An asparagine on one helix of our target sits amid a mixed neighbourhood, with oily leucines nearby, acidic side chains on either side, and the tail of the chain close at hand. The target is the ribosomal silencing factor RsfS from Desulfovibrionales, and the binder is a nanobody. All the structures and binding outcomes we'll see are computed predictions, not measured results.

Here is the target: MNKPKKFSEISSREKALLVANWLDEKQGEKIVVMDVEKMSSVTNMTIVVSARGTKHAKALADHLLDQAAKDSVEFLSMEGHQAGEWVLVDLNDVLVHIFLDELRDFYNLEGMWAEAPRVPLTL

And here is the starting nanobody: QVQLQESGGGTVQPGGSLKLSCSAAPEYTSSISTMGWFRQAPGQEREFVAGITKRRGSTYYADSVKGRFTISRDNAMNAVYLQMNSVKAEDTAVYYCAASRFGLYEGRPELVDYWGQGTQVTVSS

Numbering runs sequentially along each chain, without an antibody scheme. That asparagine is target N21. Changes are always in the binder, and each mutant is built on and compared with the incumbent, the best design so far.

We begin with R56N and E106D. In CDR2, R56 forms a salt bridge with target D24 and rests on target L123; in CDR3, E106 grazes target R13. Binding drops sharply, per the model, and we keep the starting design. The mutant has no reliable pose, though losing a positive charge beside D24 is a plausible cost.

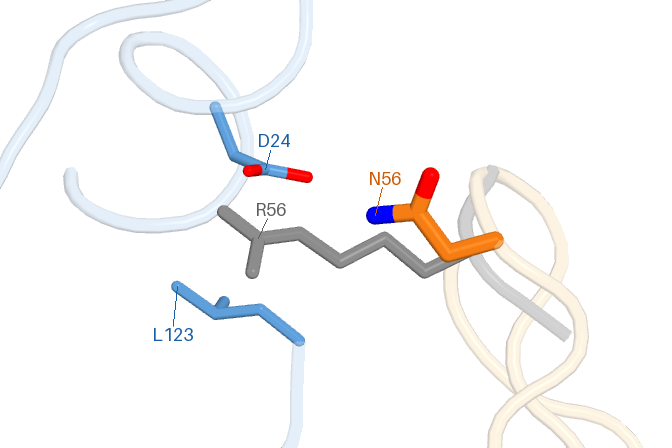
R56N near target D24 and L123, with the old side chain gray, the new one orange and target residues blue. In every panel, a dashed line is a polar contact in that particular model; the text counts only contacts that most of the models share.

Now take S33Y, F102Y and Y105F. S33, in CDR1, hydrogen-bonds to target N21. In CDR3, F102 lies against target I10, E14, L17 and L18, and Y105 against target P120. Predicted binding deteriorates versus the incumbent, which stays. The model cannot place this mutant confidently. Perhaps tyrosine is too bulky for the serine's spot, but the changes aren't separated.

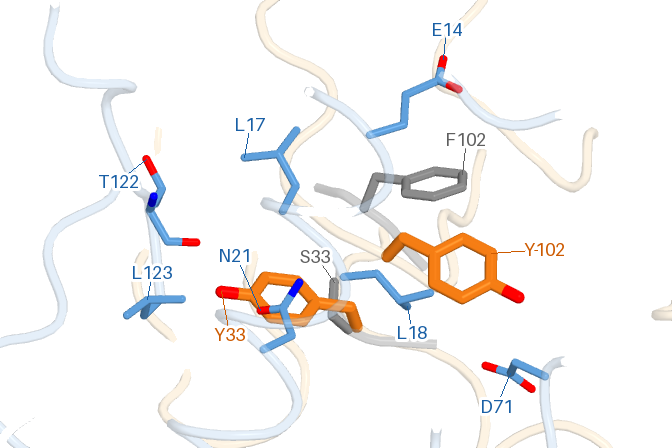
F102Y and S33Y with target E14, L17, L18 and N21.

Next come F102Y, G103P and L104M. F102 covers that same helical patch, while G103 and L104 have no steady contact. In this model, the changes appear to leave the binder better at binding, so this mutant becomes the incumbent. Y102 keeps target E14, L17 and L18 but loses I10; P103 meets target L17 and L123; M104 meets target P120 as Y105 leaves it. Binder R101 also gains target L18. Proline may stiffen the loop while supplying nonpolar surface, though the credit belongs to the group.

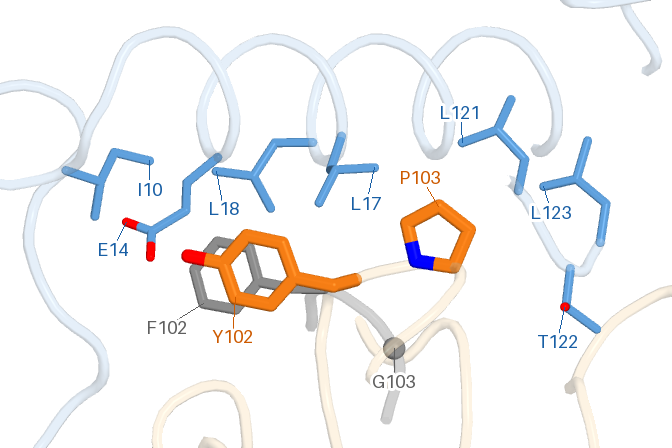
F102Y and G103P with target L17, L18 and L123.

Consider P103A, L111F and Y114D. P103 touches target L17 and L123, L111 touches target E14, and Y114 touches target P4. The computed result is much weaker binding, and the incumbent stands. No trustworthy pose emerges; removing the proline and tyrosine rings may strip away useful packing.

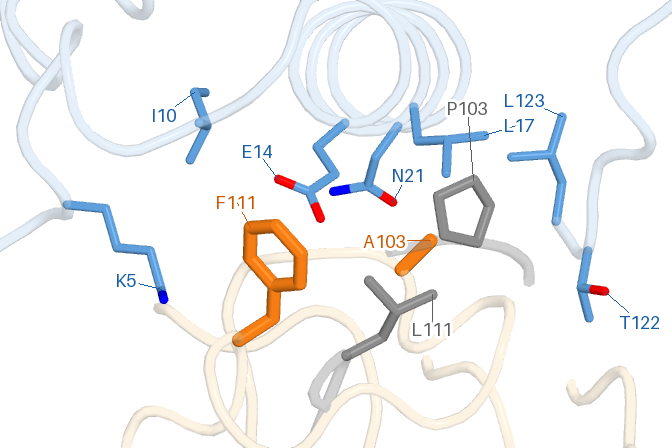
P103A and L111F with target E14, L17 and L123.

Back in CDR2, we have R55K and R56Y. Both arginines form salt bridges with target D24; R55 also hydrogen-bonds to its backbone, and R56 leans on target L123. Binding falls steeply, per the model. The pose is uncertain, but tyrosine lacks the charge, and lysine may not reproduce arginine's spread of hydrogen bonds.

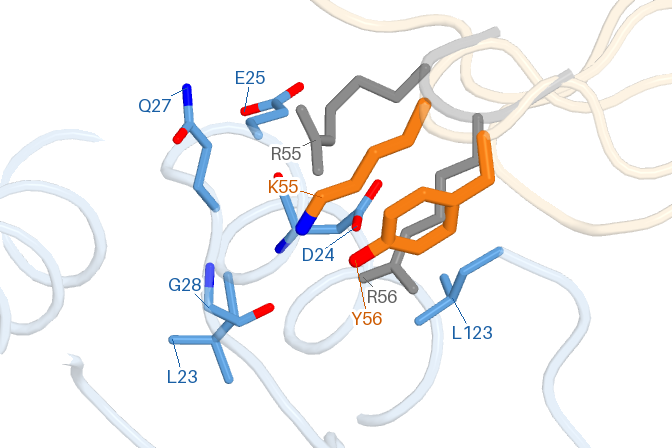
R55K and R56Y with target D24, E25 and L123.

What about R55V with E106Y? R55 holds target D24, and E106 now has no steady partner. Predicted binding deteriorates greatly versus the incumbent. We get no dependable pose, but short, uncharged valine cannot form a salt bridge, which could explain the loss.

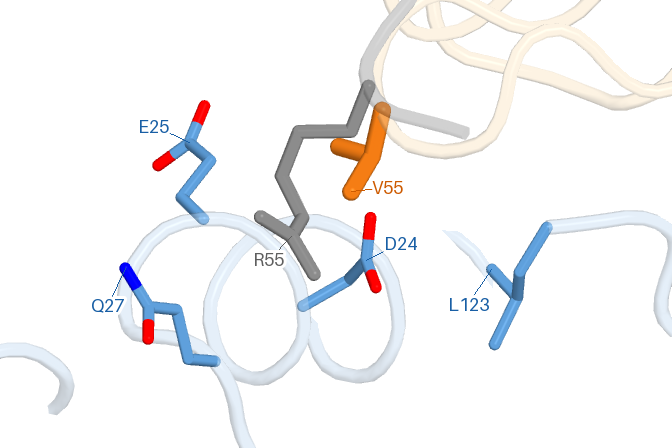
R55V with target D24 and E25.

Then we have R56K and R101F. R56 contacts target D24 and L123, while R101, in CDR3, hydrogen-bonds to the backbone of target K5 and lies on target L18. In this model, the binder appears far worse at binding. Its placement is unresolved. Lysine preserves the charge, whereas phenylalanine has no side-chain donor for K5, so I suspect R101F without being able to isolate it.

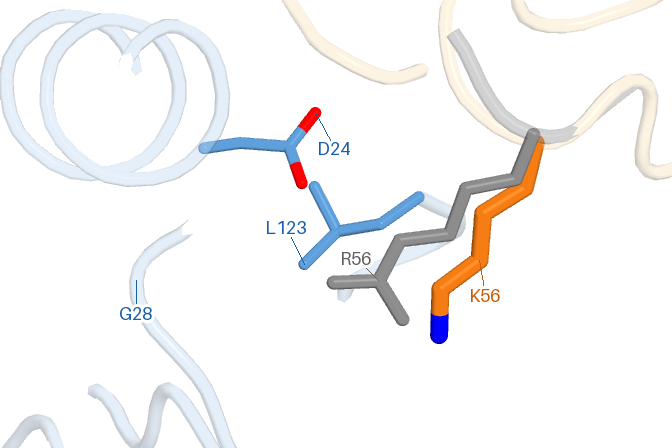
R56K with target D24 and L123.

Now try T34S in CDR1 and E110P in CDR3. Neither old residue touches the target steadily. We compute much tighter binding, and this becomes the incumbent. S34 still makes no steady contact, but P110 settles on target L17. Binder Y102 trades target L17 for I10, P103 reaches target L121, and M104 forms a backbone-to-backbone hydrogen bond with target T122. An unfavorable approach between binder R108 and target R13, both positive, disappears. The loop seems to reseat itself, perhaps through the proline, although the serine could contribute indirectly.

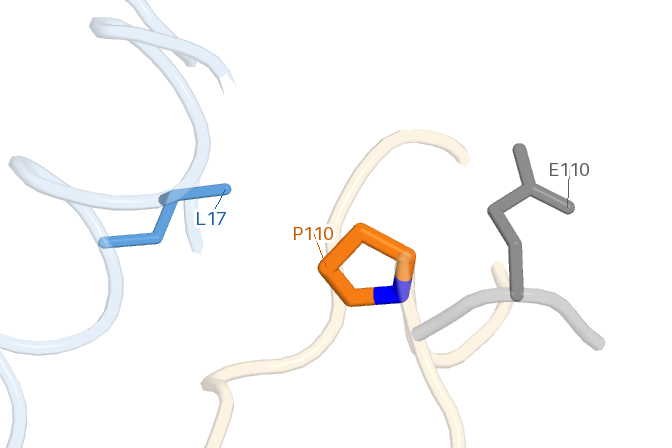
E110P with target L17.

On that design we make Y28F and M104L. Y28, in CDR1, has no steady contact, and M104 has its backbone bond to target T122. Binding drops a long way, per the model, and no firm pose is found. The contacts don't explain this, since leucine offers the same backbone groups.

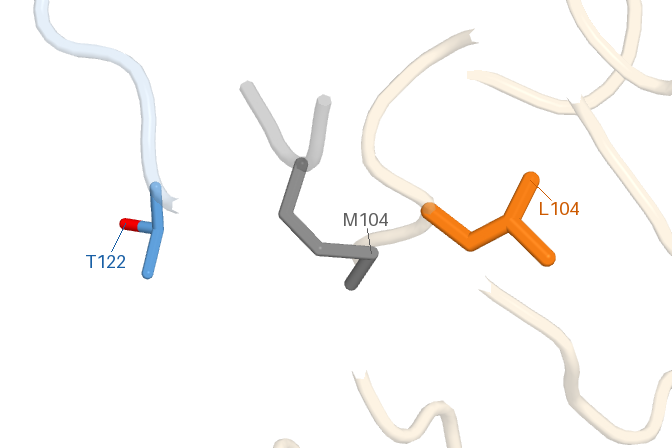
M104L with target T122.

Take Y102F and P103S. Y102 lies on target I10, E14 and L18, and P103 nestles among target L17, N21, L121 and L123. Predicted binding deteriorates markedly versus the incumbent. F102 retains the tyrosine's partners, but S103 touches only target T122, and binder Y105 loses target P120. I infer that the proline matters, probably for both packing and loop shape.

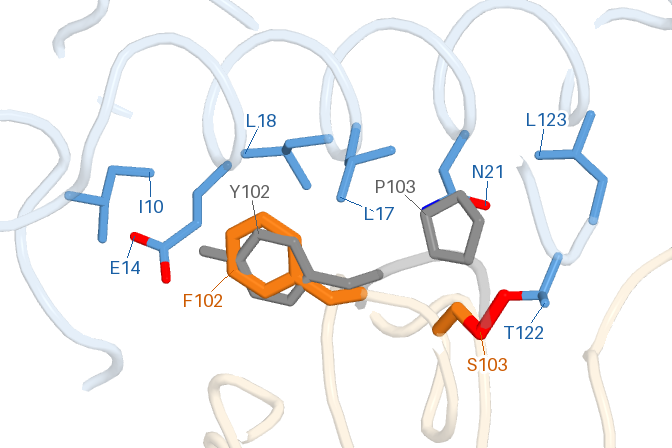
P103S and Y102F with target L17, L18, N21 and T122.

Here are R101M, Y102M and E106V. By now R101 hydrogen-bonds to the target K5 backbone, rests on target L18, forms a salt bridge with target D71, and bonds through its own backbone to target N21. Y102 covers its helical patch, and E106 brushes target P120. In this model, the mutant appears much worse at binding. No convincing pose results; the methionines may fail to replace arginine's polar bonds and tyrosine's flat face.

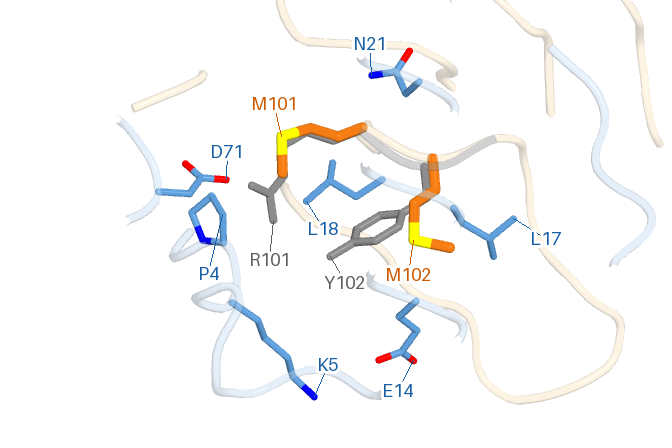
Y102M and R101M with target K5, L18, N21 and D71.

We turn to Y60L and R101E. Y60, in CDR2, lies against target T122 and hydrogen-bonds to it, and R101 has the network just described. We compute far weaker binding. L60 hardly reaches T122, and E101 keeps only the backbone bond to target N21. Neighbouring contacts reshuffle, with binder S31 losing its bond to N21 and S33 gaining one. Both changes probably hurt, since one removes a hydroxyl and the other puts negative charge near acidic D71.

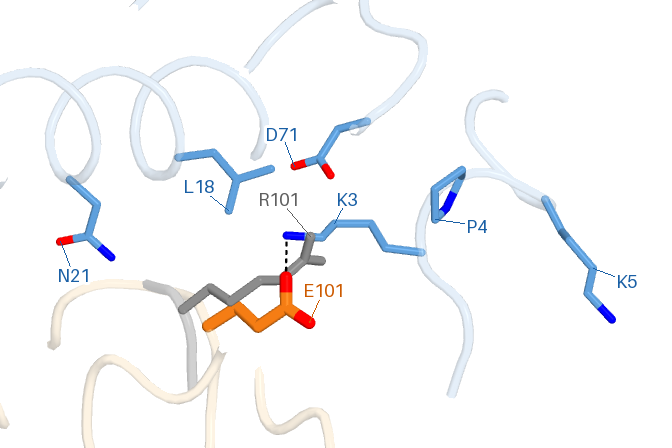
R101E with target K5, N21 and D71.

Next are S33L, Y105W and Y114M. S33 sits against target N21, Y105 fits among target R13, L17, V119 and P120, and Y114 rests on target P4. Binding plunges, per the model. Without a credible pose we can only guess that the larger leucine or tryptophan crowds its site.

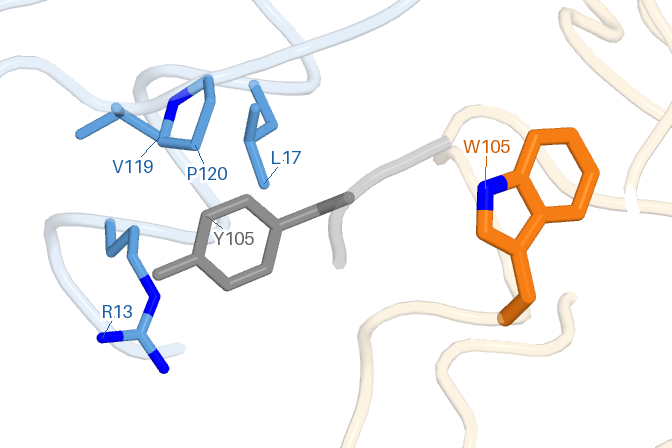
Y105W with target R13, L17, V119 and P120.

Now consider Y60S, E106M and L111D. Y60 holds target T122, E106 skims target P120, and L111 lies on target E14. Predicted binding deteriorates severely versus the incumbent. The pose is again unclear, but serine may be too short for T122, and aspartate could repel E14.

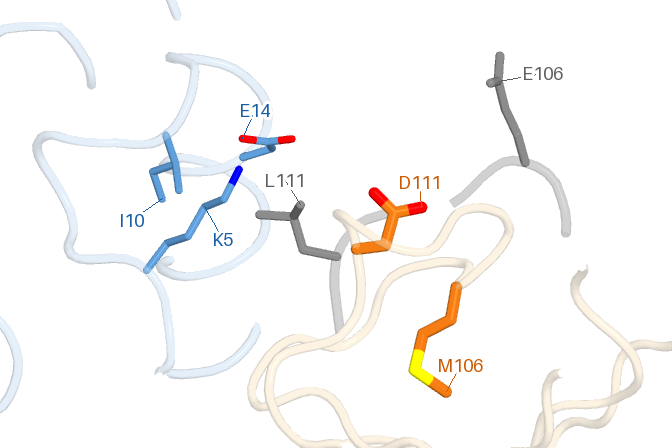
L111D and E106M with target K5, I10 and E14.

Let's look at R56S, Y60K and Y102F. R56 now contacts only target L123, Y60 bonds to target T122, and Y102 covers target I10, E14 and L18. In this model, binding appears far worse, with no settled pose. Phenylalanine kept those contacts earlier, which makes me suspect the CDR2 changes and their lost grip on the target's tail.

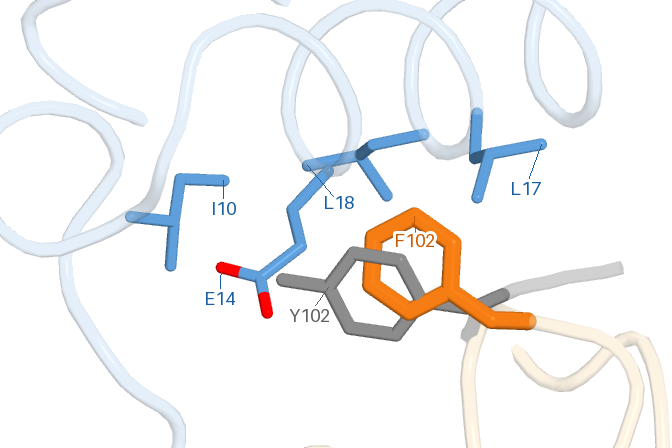
Y102F with target I10, E14, L17 and L18.

The best design overall, then, carries T34S, F102Y, G103P, L104M and E110P. It is predicted to bind far better than the start, with moderate confidence in the modelled interface.

Its sequence is: QVQLQESGGGTVQPGGSLKLSCSAAPEYTSSISSMGWFRQAPGQEREFVAGITKRRGSTYYADSVKGRFTISRDNAMNAVYLQMNSVKAEDTAVYYCAASRYPMYEGRPPLVDYWGQGTQVTVSS

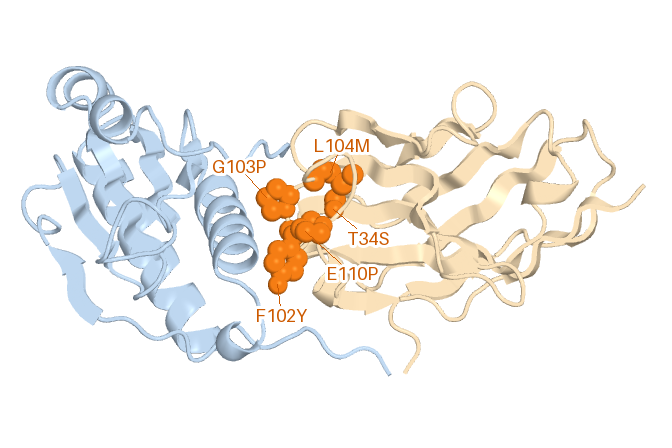
The whole final complex, with the target pale blue, the binder pale orange and side chains that differ from the start as orange spheres.

So what does this target want? The predictions favor a nonpolar CDR3 surface over the target's helix and tail: prolines at binder 103 and 110 against target L17, an aromatic ring at 102 over target I10, E14 and L18, and Y105 beside target P120. Binder M104 pairs its backbone with target T122, while L111 and Y114 cover target E14 and P4. Around that core, they favor binder R55 facing target D24, R101 reaching target K5 and D71, Y60 and R56 on the tail, and a small S33 beside target N21.

They argue against replacing those arginines or P103, adding bulk at binder 33 or 105, and placing acids near target E14 or D71. Because every mutant combines changes, hold each of these single-position preferences as an inference.